# Refining a minibinder against a Vibrio UTRA domain

The surface covered by the binder comprised the exposed edge of a β-strand, a long loop near the target's N-terminus, and the hydrophobic side chains between them. The target was a UTRA domain-containing protein from an unclassified Vibrio, and the binder was a 92-residue minibinder. All structures and binding effects described here were computed, and none was measured in the laboratory.

Target sequence: DLVNEGRLQRRPRLGTFVCEPTEKAESPLLDIRNIAEEVSNRGKAYRSKVLRQQALKADDTIAIKLGVMLGTQVFYSEIIHYEDSTPIQLELRWVNSQYAPSYLNQDFTQITPNQYLSNNCPLSAIEHTVEAIVPDSRIKLDLKMQANEPCLLLNRRTWSQDKLVSTALLYHPGNKYKLSS

Starting binder sequence: SELAVLVVDLDAESQRATATVPDGLRVELIVERGDLRTRIDAPDGSFELGSLPVDLLLPNFRLIIRFRANGRRYTLVVRRRGDRVVATLYED

Co-folded model of the target and the binder:
């Protein structure tokens, strides 16, 4: 396949891409870097509630996801992000302590983990896996979800200068995001 | 297998590239006011990933998005290529 000249693909496999001026209509954004900024850009008040912020030893799953040895000390945070009074994301994040040694010293009611990491660890790569899931009771409680509301789970891994810095589970109420239509 | 390639100019004030699959999957790569966004629309769900400031994209930047739509698995690979951003859609 060839990409020729940028705005018009000459050999599309399934369709024709079209470059056009954007319209503003969209689903709520799954913020890669700027959840607080995205909320503010919509004219809403952002705040966070920090449920946990501590060192942990990596279990089997986290060791694999973060590329560290089993039992390695990693930093962990657990945060609910709000738009006005509405919870919009539950963030569970594990951070390689070698690359962000001051992570536990941050006040995450004043700066988000993503903002801190972006400022201190230049971004070189991001990997997302996006799933629609049935949330457990903890997720439903934290996000004030309705009984049959689906949940959008974003699995995110982030690299800085080819070093794997963080892995996160980002849960979103499906009613705020268009998960099935 | 490779399904589509989308290209936008990194310095565009407002630009969108769109690819569609006949059974309803639509993928968009959007540059608007200095932000890069990616939108996935499918009959079984839609989401948008974004607000990555284009001026923070290193020349070797890559973004990989794995998702399911219509019972199939896809990977979208987004890379900077000089003054352009190129997204390639694969069915896994």
């Amino acid at each position: 396949d060839l990409v020729n000249e940028g705005r018009l693909q000459r050999r599309p496999r399934l369709g024709t891409f079209v470059c056009e001026p954007t319209e503003k209509a969209e689903s709520p954004l799954l913020d890669i870097r700027n959840i607080a900024e995205e909320v503010s850009n919509r004219g809403k008040a952002y705040r966070s509630k920090v449920l946990r912020q501590q060192a942990l030893k990596a279990d089997d799953t986290i060791a694999i996801k973060l590329g560290v040895m089993l039992g390695t000390q990693v930093f962990y945070s657990e945060i609910i992000h709000y738009e006005d009074s509405t919870p919009i994301q539950l963030e569970l994040r594990w951070v390689n302590s070698q690359y962000a040694p001051s992570y536990l010293n941050q006040d995450f009611t004043q700066i988000t983990p993503n903002q801190y990491l972006s400022n201190n660890c230049p971004l070189s790569a991001i990997e997302h896996t996006v799933e629609a899931i049935v949330p457990d009771s903890r997720i439903k409680l934290d996000l004030k979800m309705q009984a049959n509301e689906p949940c959008l789970l974003l699995n995110r891994r982030t690299w800085s200068q080819d070093k794997l810095v963080s892995t996160a589970l980002l849960y979103h109420p499906g009613n705020k995001y268009k998960l099935s239509s | 297998s490779e399904l589509a390639v989308l290209v936008v100019d990194l310095d565009a004030e407002s630009q969108r590239a769109t690819a569609t699959v006949p059974d309803g999957l639509r993928v968009e790569l959007i540059v608007e006011r200095g932000d890069l966004r990616t939108r996935i629309d499918a009959p079984d769900g839609s989401f948008e990933l974004g607000s990555l400031p284009v001026d923070l994209l290193l020349p070797n930047f890559r973004l990989i998005i794995r998702f399911r739509a219509n019972g199939r698995r896809y990977t979208l690979v987004v890379r900077r290529r000089g003054d352009r951003v190129v997204a390639t859609l694969y069915e896994d």

Initially, the binder's sixth strand paired with target residues S124 to V130, while its fifth strand ran past the target's L30 and I32. Each variant was built on, and compared with, the best design so far, termed the baseline. All changes were made in the binder.

## The fifth and sixth strands

The first variant was E48D/L52F/P53A. In the binder's fifth strand, E48 lay against the target's L29 and shared a backbone hydrogen bond with L30, L52 grazed L123, and P53 rested on R33. This binder was predicted to bind more weakly than the baseline. D48 preserved the old contacts and F52 reached the target's R33, L123 and I126, but A53 had no stable partner and binder L49 left target L30. These losses may have outweighed the added aromatic packing.

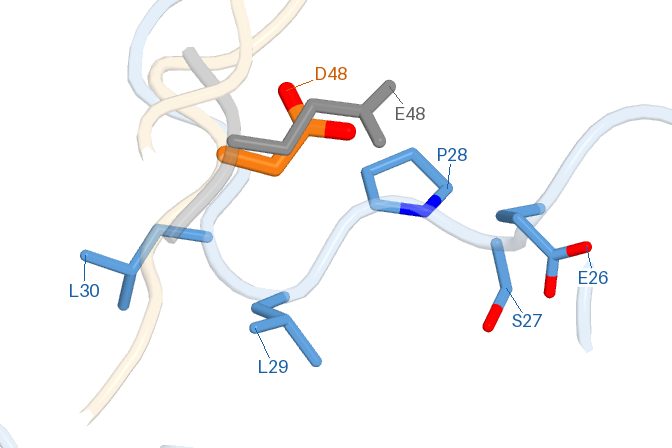
E48D beside target residues E26 to L30, with the old side chain in gray, the new one in orange and the target's residues in blue. The close-ups each come from a single predicted structure, whose polar contacts are dashed; the text goes by what most predictions agree on, which may be fewer bonds.

E48K/F61N changed position 48 again, together with F61, a loop residue seated on the target's L123 and I126. Its predicted effect was to weaken binding greatly. No reliable bound arrangement emerged. Removing an aromatic ring from a hydrophobic patch was a plausible cause, although the charge reversal could also have contributed.

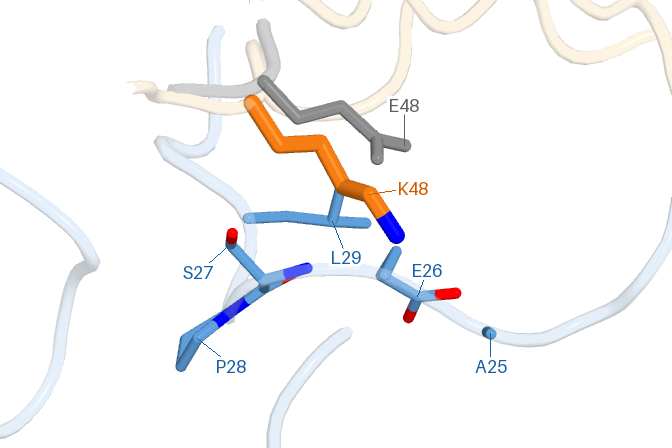
E48K near target residues A25 to L29, with the variant superimposed on the earlier design's pose.

In A4I/R66F, A4 had lacked a persistent contact, whereas R66 had formed a salt bridge with the target's E127, touched T129 and paired with the backbone of H128 and V130. The variant gave a predicted loss of affinity. I4 brushed the target's L14 and G15, and F66 retained the backbone pairing while lying against E127 and T129. The lost salt bridge was the likeliest explanation.

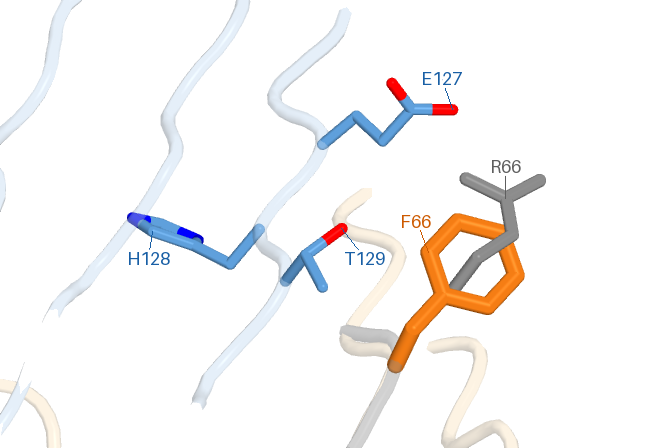
R66F beside target residues E127, H128 and T129.

## Around the target's N-terminal loop

L56M altered a binder loop residue that had no consistent contact. Against the target, this variant was predicted to perform better than the baseline, and it was carried forward. The binder shifted and M56 packed against the target's R33, presumably because the longer, flexible side chain could reach further.

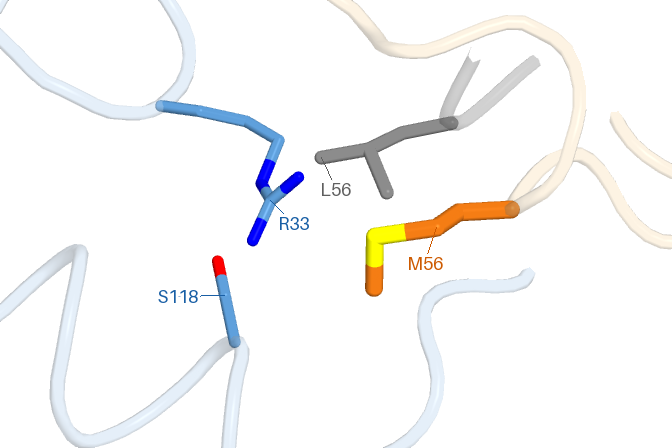
L56M with target residues R33 and S118.

R39K/S46V/L58F was examined next. R39 and S46 had lightly touched the target's S27 and Y177, respectively, and L58 had packed against L123 and S124. Predicted binding was greatly diminished. K39 gained a salt bridge with the target's E26, but V46 only skimmed A25 and Y177, and F58 kept just a marginal contact with L123. The shifted pose also brought binder E48 near target E26, so charge repulsion may have compounded poorer loop packing.

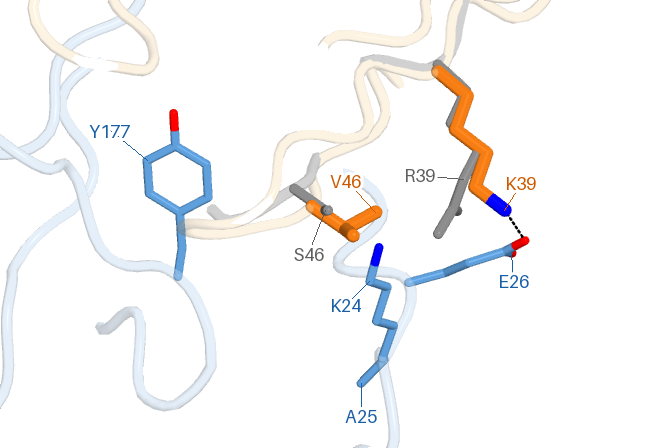
S46V and R39K near target residues K24, A25, E26 and Y177, with the old binder superimposed on the new pose.

S51G removed a fifth-strand hydroxyl that had hydrogen-bonded to the target's E38. As modelled, the change enhanced binding, and it entered the baseline. G51 only grazed the target's D31, I32 and R33, while binder F61 gained packing on I126. Glycine's small size and backbone freedom may have let the binder settle more favorably.

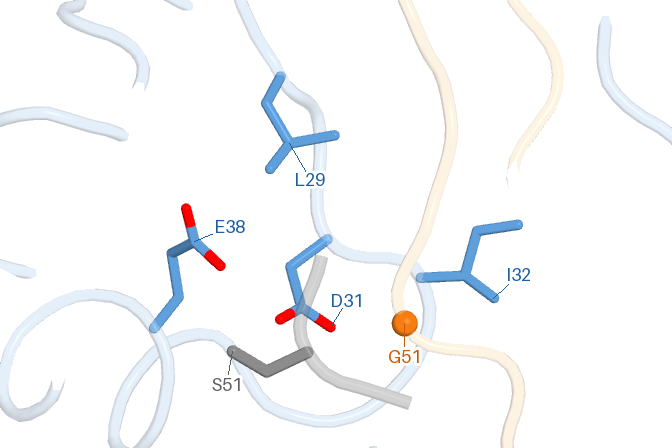
S51G with target residues L29, D31, I32 and E38.

## The sheet edge and the facing loop

R26L/R62F/I64H combined a change at R26, which had no stable partner, with two in the sixth strand. R62 had paired with the backbone of the target's S124 and I126 and touched A125, while I64 had paired with I126 and H128 and touched E127. This binder was expected to bind far more weakly than the baseline. It could not be placed with confidence, so disruption of the strand pairing remained only a conjecture.

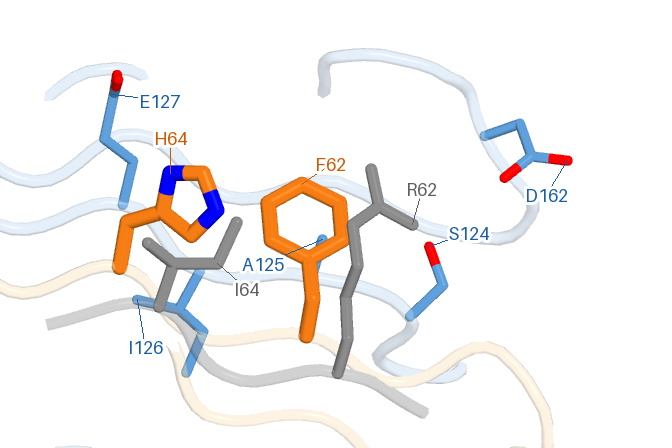
I64H and R62F with target residues S124 to E127 and D162.

E28I/I64R/I65M revisited I64, along with E28, which made no lasting contact, and I65, which brushed the target's H128 and V130. Its computed effect was to weaken binding. I28 remained unengaged, R64 kept the pairing and added a salt bridge to the target's E127, and M65 packed on H128 and V130. However, binder G50 lost its backbone bond to target L30, and binder E48 moved from L29 to S27. Gains along one strand had apparently come at the other's expense.

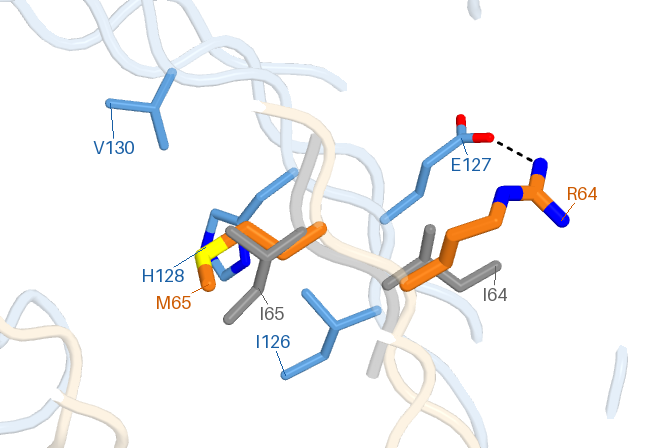
I64R and I65M with target residues I126, E127, H128 and V130, with the old binder superimposed on the new pose.

R68S shortened a sixth-strand residue that had been in marginal contact with the target's V130. Predicted affinity was about equal to that of the baseline, which was retained. S68 made no persistent contact, suggesting that the arginine had contributed little.

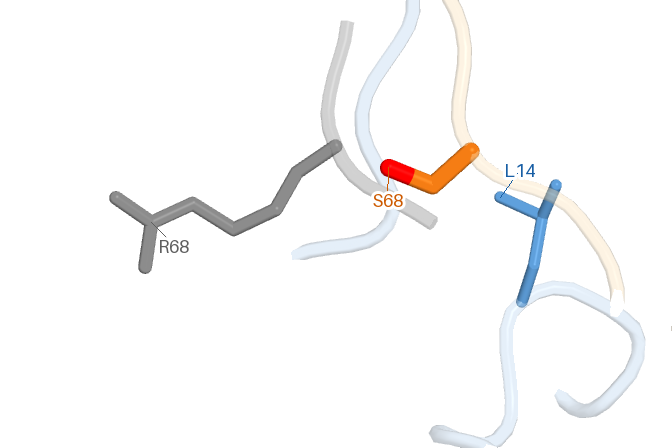
R68S with target residue L14.

G50P replaced a glycine whose backbone had hydrogen-bonded to the target's L30 and I32. The variant was predicted to perform far worse than the baseline. P50 packed against the target's L30, D31, I32 and L154, but the hydrogen bonds vanished, and binder E48 and L49 lost their hold on L29 and L30. Proline has no amide hydrogen and restricts the backbone, which probably disrupted this whole segment.

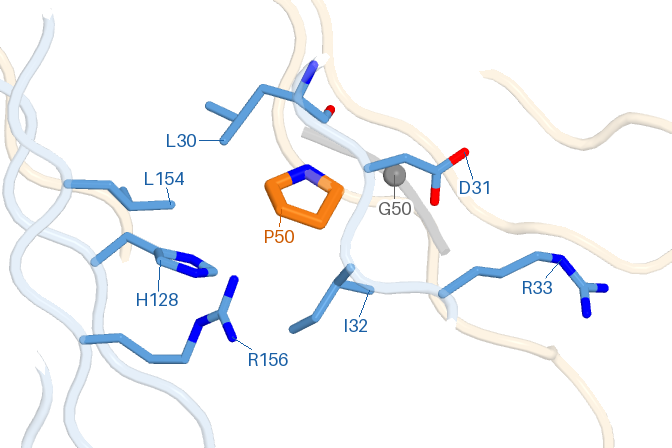
G50P with target residues L30 to R33, H128 and L154, with the old binder superimposed on the new pose.

## The binder loop and its flanking strands

L58Q/L63E exchanged two leucines for polar residues. L58 had rested on the target's L123 and S124, and L63 on I126. Predicted binding was enhanced, and both changes were kept. Q58 still touched S124, while E63 stayed on I126 and hydrogen-bonded to the target's H128, against which binder I65 now also packed. The new bond may have helped, although neither change was tested alone.

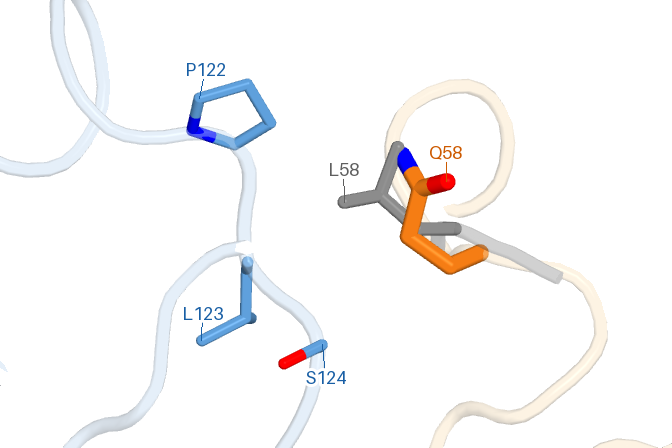
L58Q with target residues P122, L123 and S124.

R62D reversed the charge of a residue paired with the backbone of the target's S124 and I126. In the model, it impaired binding. D62 kept both backbone partners, so the contacts did not explain the result. An acid beside binder E63 and target E127 may have been electrostatically unfavorable.

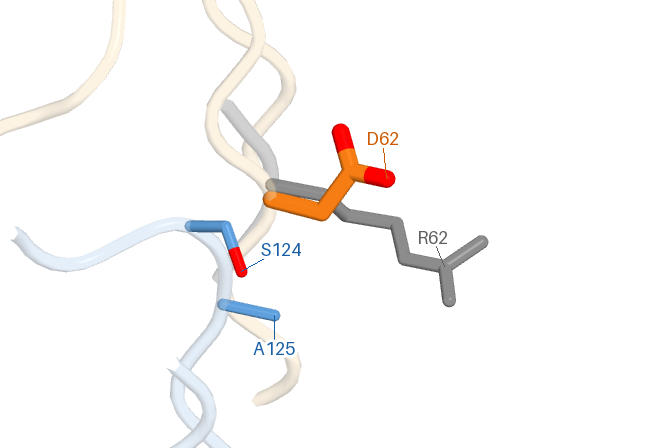
R62D with target residues S124 and A125.

G45D/F47I/E48T altered the fifth strand, where G45 had grazed the target's K178 and L179, F47 had packed on L30 and V130, and E48 had bonded to the backbone of L30. This binder was predicted to bind far more weakly than the baseline. D45 found no stable partner, I47 touched V130 and L152 but not L30, and T48 lost the backbone bond. Despite a new bond from binder G51 to target D31, the loosened grip on L30 probably mattered.

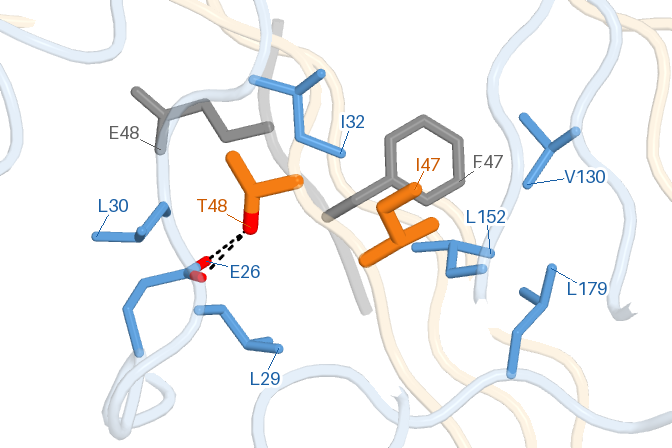
F47I and E48T with target residues including L29, L30, I32, V130 and L152.

In L6R/G45I/M56N, L6 had made no regular contact, G45 had grazed the target's K178 and L179, and M56 by now only brushed S118 and L123. The predicted effect was to strengthen binding, and the variant became the baseline. R6 remained unengaged, but I45 packed on the target's L179. N56 hydrogen-bonded to the backbone of S118 and C121, touched P122 and paired with L123. Binder A42, D44 and Q58 also gained hydrogen bonds to K178, S180 and S124, respectively. Both regions thus appeared better anchored, although no single change could be credited.

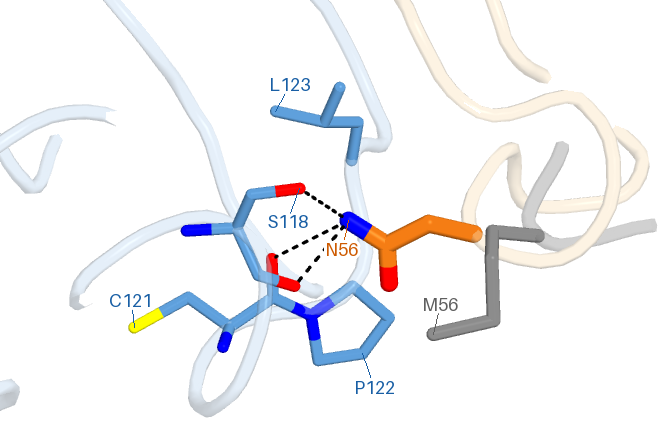
M56N with target residues S118, C121, P122 and L123.

Q58W replaced a glutamine that had packed against the target's P122, L123, S124 and Q161, paired with L123, and hydrogen-bonded to the backbone of S124 and Q161. The result was a predicted loss of affinity. W58 retained the packing and pairing but lost the bonds to S124 and Q161. Binder N56 also released target C121, and F47 and L49 left L30. The bulky ring probably could not replace the amide without displacing the binder.

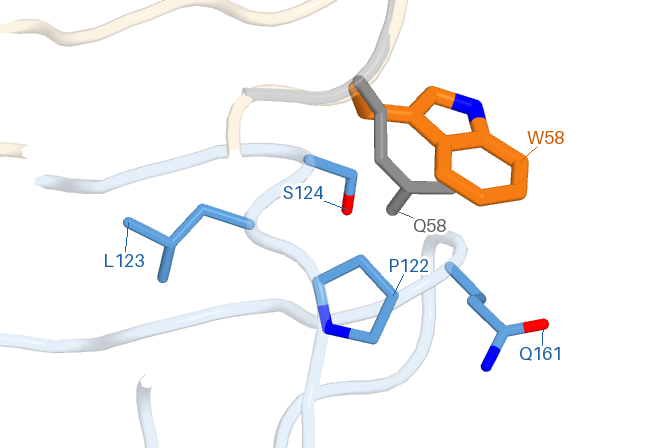
Q58W with target residues P122, L123, S124 and Q161, with the old binder superimposed on the new pose.

## The interface as a whole

The best design carried L6R/G45I/S51G/L56N/L58Q/L63E relative to the start. It was predicted to bind far better than the starting binder, with a confidently modelled interface.

Final binder sequence: SELAVRVVDLDAESQRATATVPDGLRVELIVERGDLRTRIDAPDISFELGGLPVDNLQPNFREIIRFRANGRRYTLVVRRRGDRVVATLYED

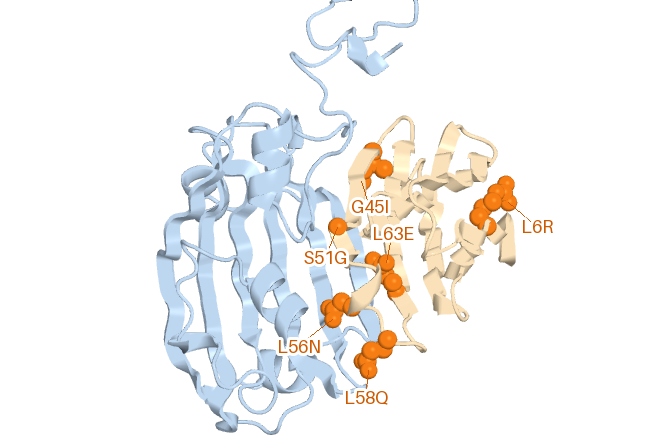
The final complex, with the target in pale blue, the binder in pale orange and side chains differing from the start as orange spheres.

The predictions favored a binder that paired its backbone with the target's S124 to V130 through positions 62, 64 and 66, and with the loop around I32 through G50, followed by another glycine at 51. Hydrophobic F47, L49 and F61 covered the target's L30, V130, L154, L123 and I126. Arginine was preferred to aspartate at 62, and probably to phenylalanine at 66. Among changes assessed only in combination, the favored choices were isoleucine at 45 against L179, glutamate at 63 beside H128, and amide side chains at 56 and 58 that bonded to the target's backbone.

The predictions argued against proline at 50, aspartate at 62 and tryptophan at 58. Less directly, they discouraged replacing F47, E48, F61 or I64. Added packing or a new salt bridge did not ensure a predicted gain, particularly when the binder lost its hold around the target's L30.